# Fitting a nanobody to a YlxR domain

How should a binder cover a surface where oily side chains lie among charges and exposed backbone? Burying hydrocarbon is generally favorable, but a polar group that loses its water needs a new partner. That was the problem posed by our target, a YlxR domain-containing protein from Mollicutes. Every complex here was modelled, and every binding outcome was predicted from those models rather than measured.

Here is the target: MMKMKKILKKTNTKIYMIKNNLRKDVVSKEMLDKSALIRVVLNKNNEIFIDLTYKADGRGVYVKNDLNSVKIAKQKNLLSRGLKTKVDLSIYDELEKLFNEQN

And here is the starting nanobody: QVQLQESGGGLVQPGGSLRLSCAASGFTFSSSYMYWVRQAPEKGLEWVSTINSDGSRTYYKDSVKGRFTVSRDNAKNTLYLQMNSLKPEDAAQYYCARYQIGGEPTLYRGQGTQVTVSS

Numbering runs sequentially along each chain, without an antibody scheme. At the outset, all three binding loops, CDR1 to CDR3, met the target, as did part of the framework. Each mutant was made from the best design so far, the current lead, and compared with it.

## Q100R

Q100R, in CDR3, left predicted affinity about the same, so the starting design stayed. Glutamine had only grazed target Asn103. Arginine also brushed target Glu101, but its positive charge formed no salt bridge.

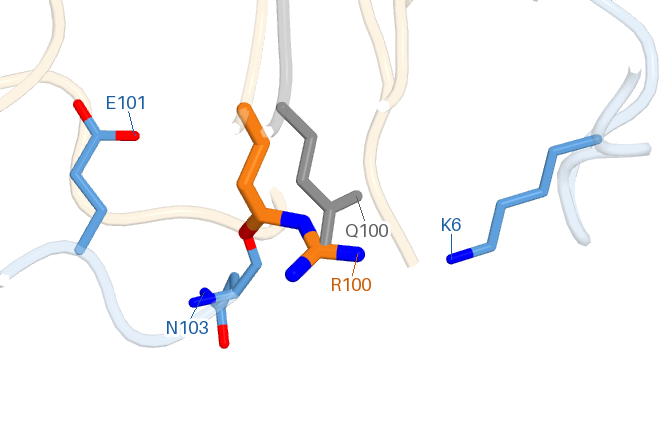
Q100R beside target Lys6, Glu101 and Asn103, with the old side chain gray, the new one orange and target residues blue. The close-ups each come from a single predicted structure, whose polar contacts are dashed; the text follows the consensus of the predictions, so the two can differ.

## Y33M

With Y33M, in CDR1, the modelled interface improved, and this mutant became the current lead. Tyrosine had rested against target Ile50 and Leu98 and hydrogen-bonded to Glu94, whereas methionine kept only Ile50. Perhaps a flexible, nonpolar chain suited that spot, though the contacts alone did not explain the gain.

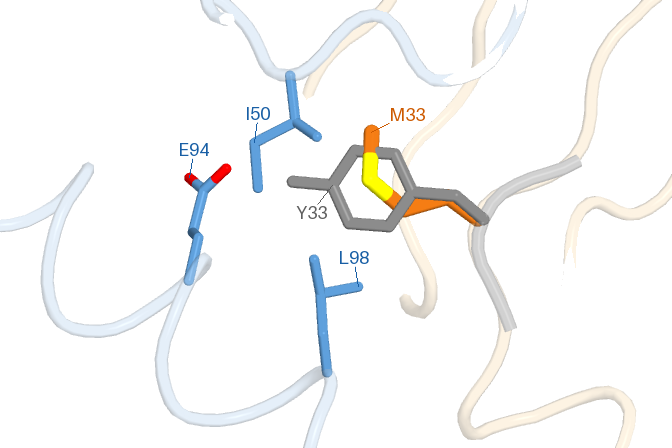
Y33M with target Ile50, Glu94 and Leu98.

## Y99F

Y99F, in CDR3, made no appreciable difference to predicted binding and was not kept. Both rings lay against target Leu52 and Thr53, suggesting that the hydroxyl was dispensable.

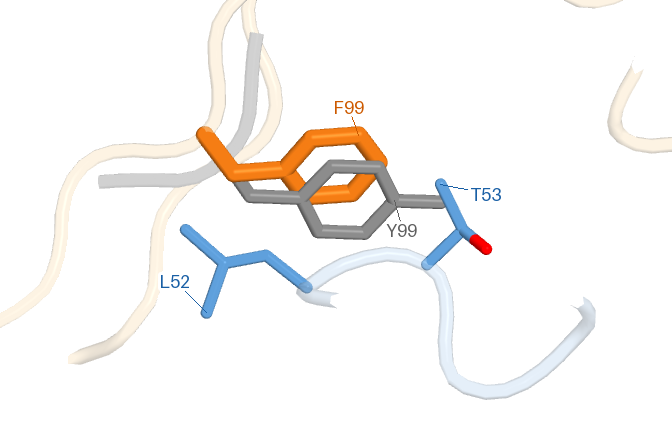
Y99F with target Leu52 and Thr53.

## I101V

With I101V, also in CDR3, predicted affinity fell. Isoleucine had reached target Ile38, Leu52, Asn65, Leu98 and Phe99. Valine, one carbon smaller, lost Ile38 and Asn65, and probably filled this largely hydrophobic patch less well.

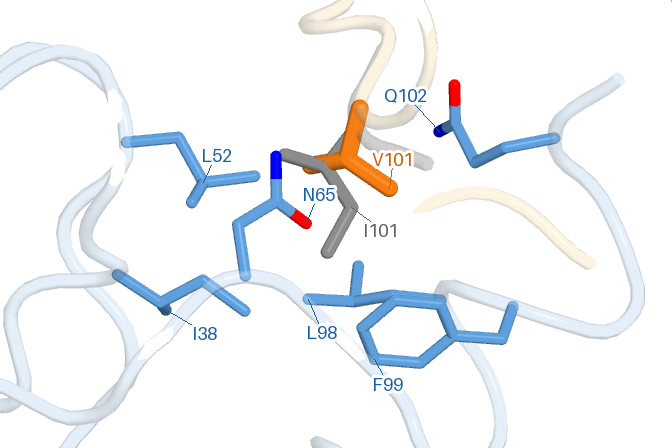
I101V among target Ile38, Leu52, Asn65, Leu98 and Phe99.

## M33S and T50V

Pairing M33S with the CDR2 change T50V was strongly disfavored by the calculation. Binder Met33 had leaned on target Ile50, while binder Thr50 skimmed target Phe49 and Ile50. The mutant could not be placed reliably, so its contacts were unknown, and neither change could be blamed alone.

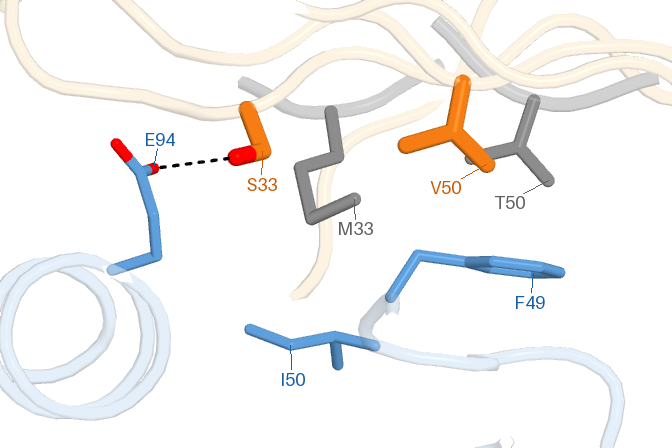
M33S and T50V near target Phe49, Ile50 and Glu94.

## M33E, Y99F and I101V

Together, M33E, Y99F and I101V were predicted to diminish binding sharply, and no dependable complex emerged. Alone, Y99F had been neutral and I101V less damaging. That cast suspicion on putting a charge beside target Ile50, although the combination itself might have been responsible.

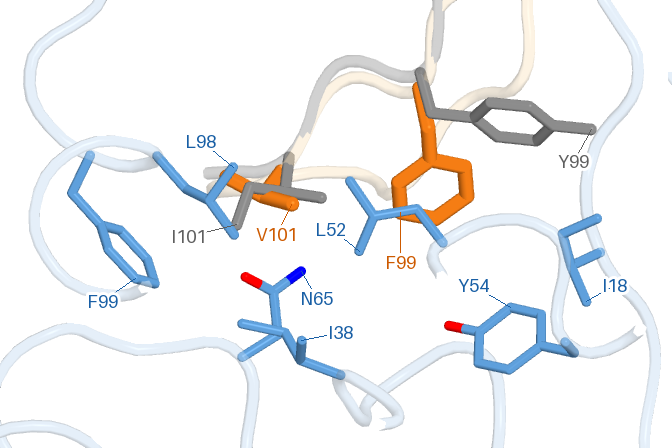
I101V and Y99F with target residues including Ile38, Leu52, Tyr54 and Leu98.

## M33G, Y99W and I101H

M33G, Y99W and I101H sent predicted affinity steeply down, leaving the binding geometry uncertain. The old side chains had covered target residues including Ile50, Leu52 and Leu98. Removing one, enlarging another and making the third polar could each have spoiled that hydrophobic fit.

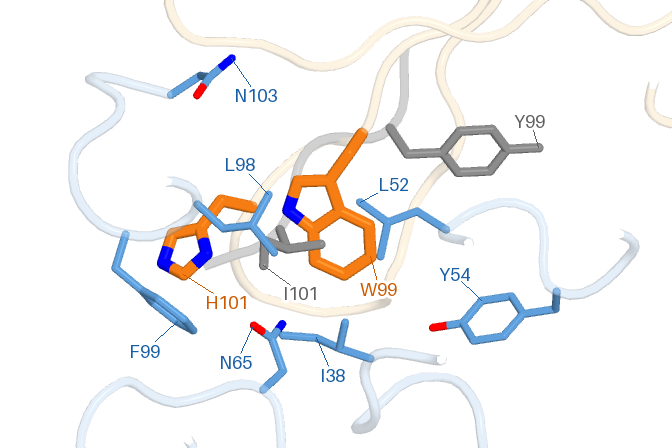
I101H and Y99W with target residues including Leu52, Tyr54, Leu98 and Phe99.

## S31N, Y99M and T106V

With S31N in CDR1 and Y99M and T106V in CDR3, the modelled interface deteriorated badly. The nanobody shifted, and its Asn31 met target Glu101 more closely than serine had. Its Met99 kept target Leu52 but lost Thr53, while position 106 had no steady partner before or after. Losing the aromatic ring was one possible cause.

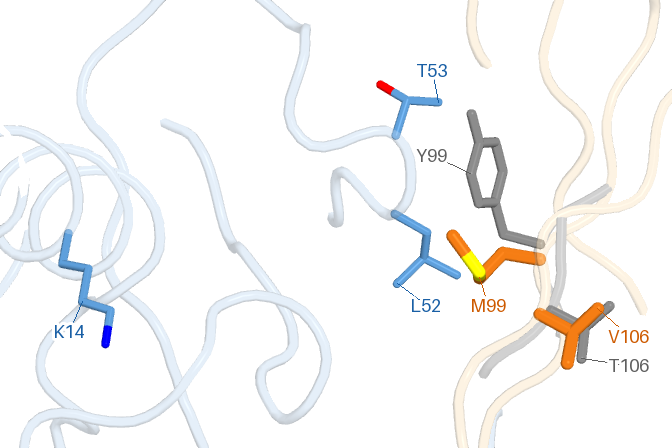
Y99M and T106V with target Lys14, Leu52 and Thr53.

## Y59R

Y59R, in CDR2, was expected to reduce affinity greatly. Tyrosine had lain against target Glu47 and Phe49, but with arginine no trustworthy arrangement was found. Apparently a possible charge pair with the glutamate could not replace the ring's packing.

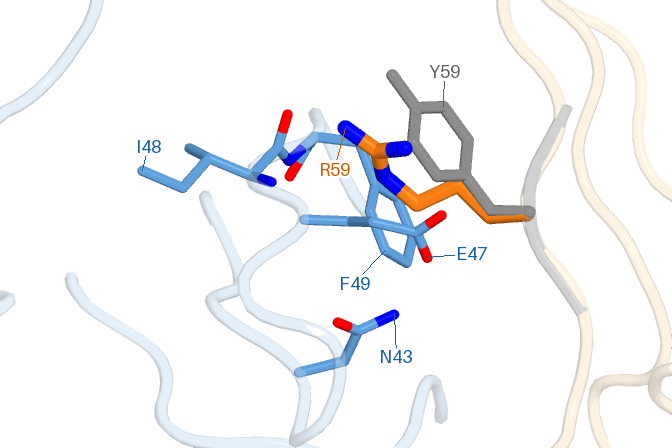
Y59R laid onto the earlier design's pose, near target Glu47, Ile48 and Phe49.

## R98L and G102S

The CDR3 pair R98L and G102S was heavily disfavored by the calculation and gave no reliable complex. Binder Arg98 had formed a salt bridge with target Glu101, and binder Gly102 a backbone hydrogen bond to target Asn65. Leucine removed the charge and serine may have restricted the loop, but their effects could not be separated.

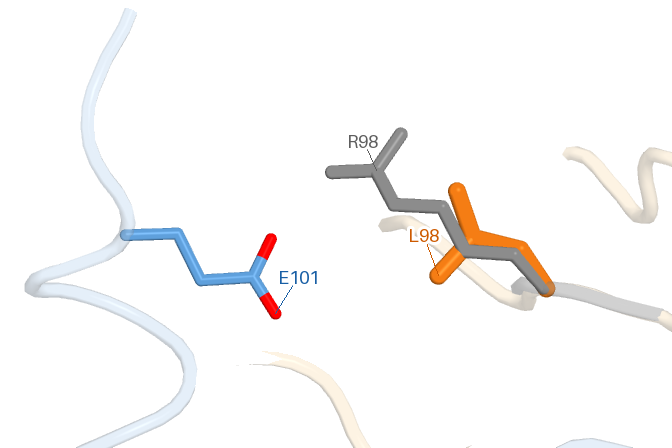
R98L laid onto the earlier design's pose, beside target Glu101.

## Y35V

Y35V, in CDR1, was predicted to boost binding and joined Y33M in the current lead. Tyrosine had touched target Leu52 and Thr53 and hydrogen-bonded to the Leu52 backbone; valine retained only Thr53. Binder Ile101 also lost target Leu52, and binder Gly102 its bond to target Asn65. These losses left the improvement unexplained.

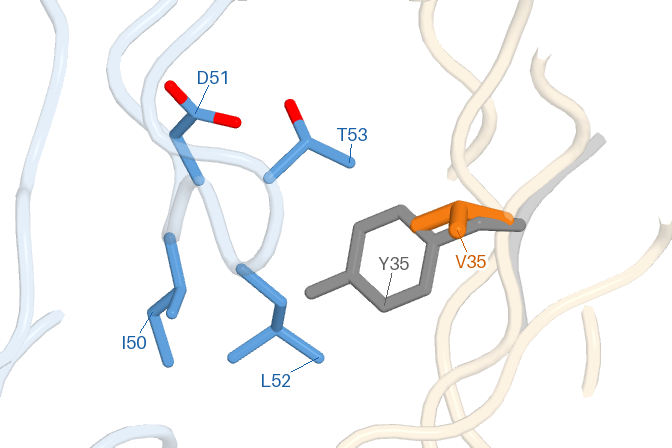
Y35V with target Ile50, Asp51, Leu52 and Thr53.

## V35T

V35T lowered predicted affinity, so valine stayed. Both side chains touched target Thr53, and binder Glu104 gained contact with target Met17. Because the shapes are similar, the cost may have come from burying a hydroxyl too close to the backbone to reach tyrosine's former partner.

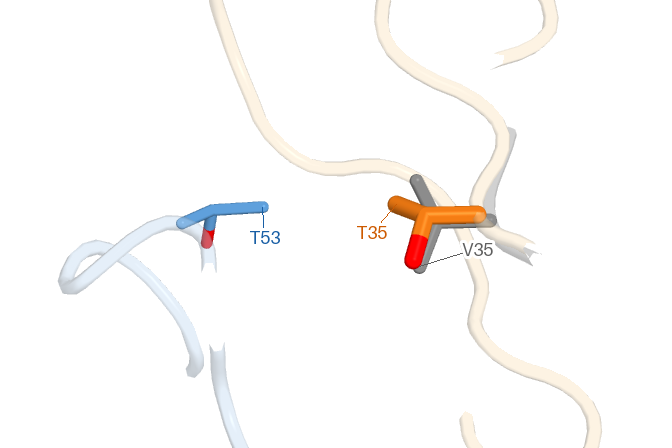
V35T beside target Thr53.

## T50M and T106W

Under T50M and T106W, the modelled interface deteriorated severely. Binder Thr50 had only brushed target Phe49 and Ile50, and binder Thr106 had no lasting contact. Either bulkier replacement might have caused crowding, but no credible complex was available to check.

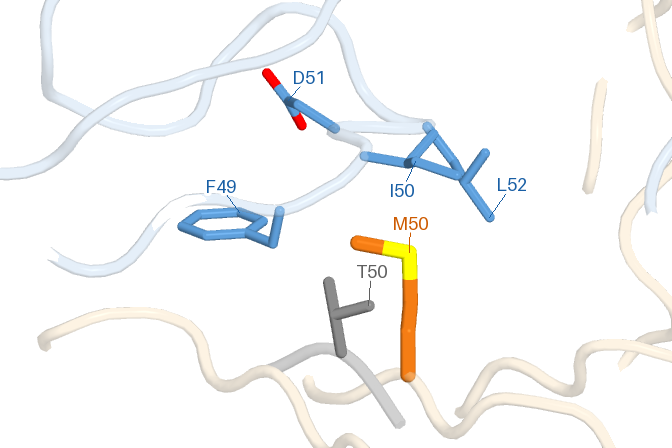
T50M near target Phe49, Ile50, Asp51 and Leu52.

## R98E

The charge reversal R98E was disfavored by the calculation. In the current lead, the arginine merely grazed target Gln102. Glutamate sat near target Glu101, suggesting repulsion, which new contacts with target Thr53 and Leu8 elsewhere apparently did not offset.

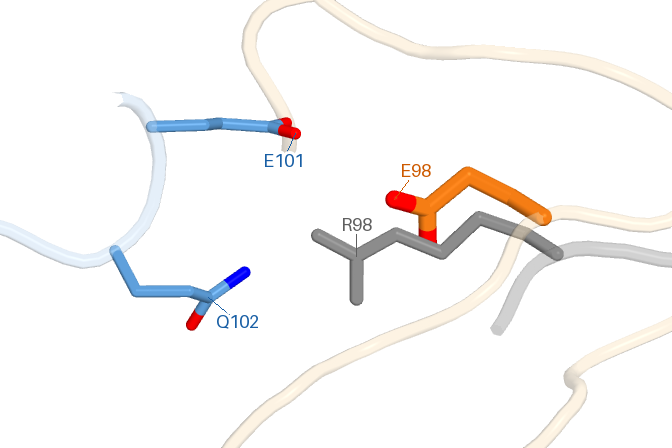
R98E with target Glu101 and Gln102.

## R98S

R98S was also expected to reduce affinity. Serine found no steady partner, the nanobody moved, and its Ile101 lost target Ile38. Repulsion therefore could not be the whole story at this position; arginine's charge or reach probably helped in its own right.

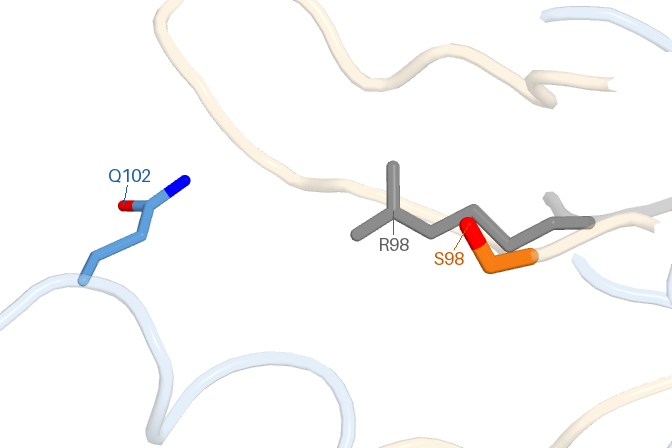
R98S beside target Gln102.

## I101V and P105I

With I101V and P105I in CDR3, predicted affinity rose, and both entered the current lead. Binder Val101 kept target Leu98 and Phe99 but gave up Ile38 and Asn65. Where proline had skimmed target Ser35 and Asn65, isoleucine settled against both and made a backbone-to-backbone hydrogen bond with Ser35.

The nanobody shifted, its Trp47 reached target Thr53, and its Gly102 and Gly103 backbones bonded to target Asn65. Replacing proline frees the backbone and supplies an amide hydrogen, which may have let the loop resettle. I101V alone had been disfavored in an earlier lead, but P105I was never tested alone.

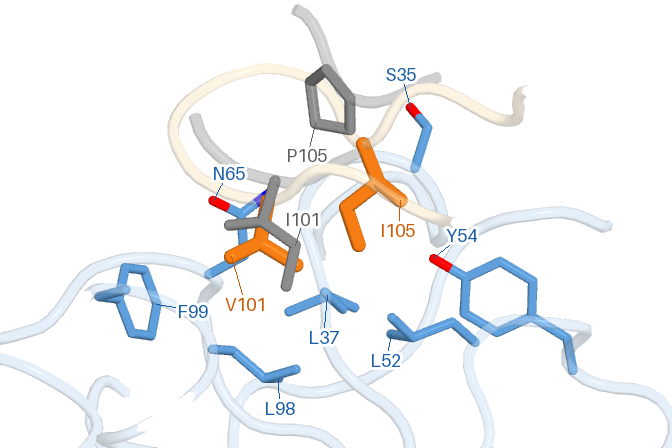
I101V and P105I with target residues including Ser35, Asn65, Leu98 and Phe99.

## S31K and I105F

S31K with I105F was predicted to diminish binding drastically. Binder Ser31 had lightly touched target Glu101, and binder Ile105 had nestled against target Ser35 and Asn65. The ring may have been too bulky, but without a reliable placement, lysine could not be ruled out.

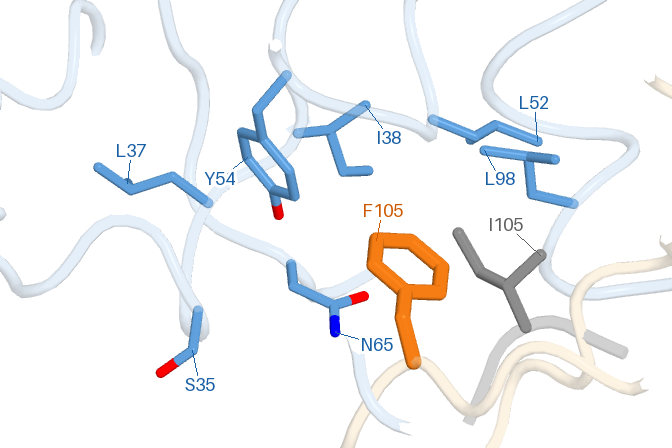
I105F with target residues including Ser35, Leu37, Ile38 and Asn65.

## V35Y, Y99F and Q100R

V35Y, Y99F and Q100R were together favored by the calculation and carried forward. Valine had by now only grazed target Thr53; the restored tyrosine pressed against it and hydrogen-bonded to the backbone of target Ile50 and Leu52. Binder Phe99 kept target Leu52 and Thr53, and binder Arg100 gained target Asn103, although binder Met33 lost a contact with Leu52. The shifted complex may have suited tyrosine better, but no change was isolated in this setting.

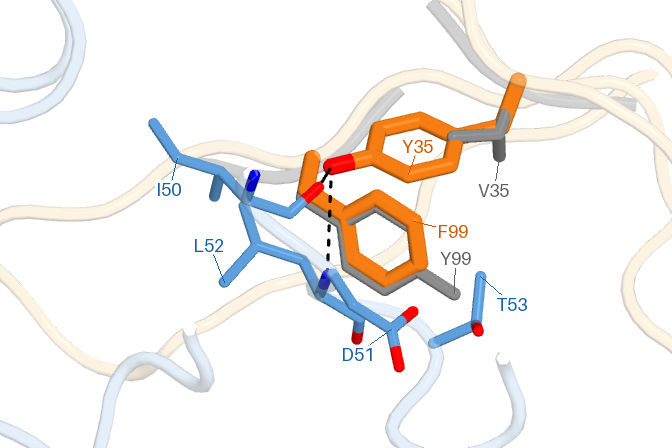
Y99F and V35Y with target Ile50, Asp51, Leu52 and Thr53.

## Y35F, R98D and F99Q

After Y35F, R98D and F99Q, predicted affinity fell sharply, and the current lead stood. Binder Phe35 still touched the target but lacked the hydroxyl for those backbone bonds. Aspartate lost the salt bridge that arginine had regained with target Glu101, and glutamine lost target Thr53. The nanobody also shifted, and any of these losses could have contributed.

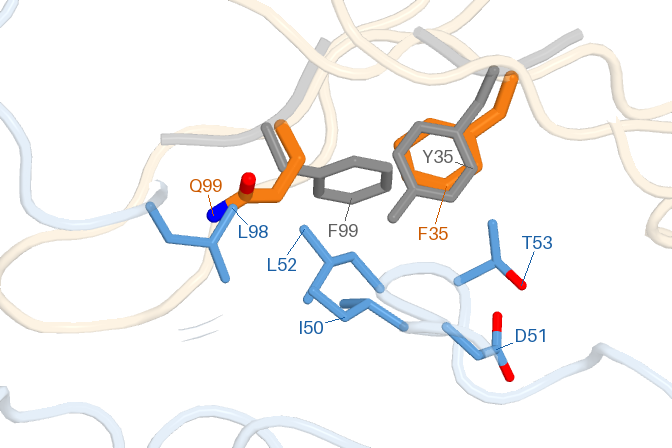
Y35F and F99Q with target residues including Ile50, Leu52 and Thr53.

## Y33M, Y99F, Q100R, I101V and P105I

The best design carried these changes, with its original Tyr35 restored. The calculation strongly favored it over the start, and its interface was modelled with confidence.

Here is its sequence: QVQLQESGGGLVQPGGSLRLSCAASGFTFSSSMMYWVRQAPEKGLEWVSTINSDGSRTYYKDSVKGRFTVSRDNAKNTLYLQMNSLKPEDAAQYYCARFRVGGEITLYRGQGTQVTVSS

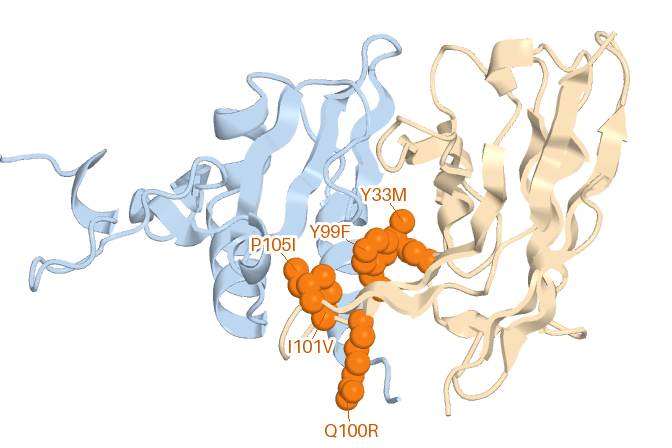
The whole final complex, with the target pale blue, the binder pale orange and side chains that differ from the start as orange spheres.

So what did this target want? The predictions favored a largely nonpolar center: methionine at binder position 33 against target Ile50, tyrosine or phenylalanine at 99 over target Leu52 and Thr53, and a branched aliphatic residue at 101 against target Leu98 and Phe99. Valine there was favored only alongside isoleucine at 105, with the binder's Gly102 and Gly103 bonding to target Asn65. Binder position 35 depended on context, with valine preferred earlier and a hydrogen-bonding tyrosine in the best design.

Around that center, the favored models kept binder Trp47 and Tyr59 against target Phe49, and paired binder Arg98, Asp62 and Lys65 with target Glu101, Lys44 and Glu47, respectively.

The predictions argued against arginine at binder position 59, threonine at 35, and glutamate or serine at 98. More tentatively, because these changes came in groups, they discouraged small or charged residues at 33, nonaromatic residues at 99, and extra bulk at 50 or an aromatic ring at 105.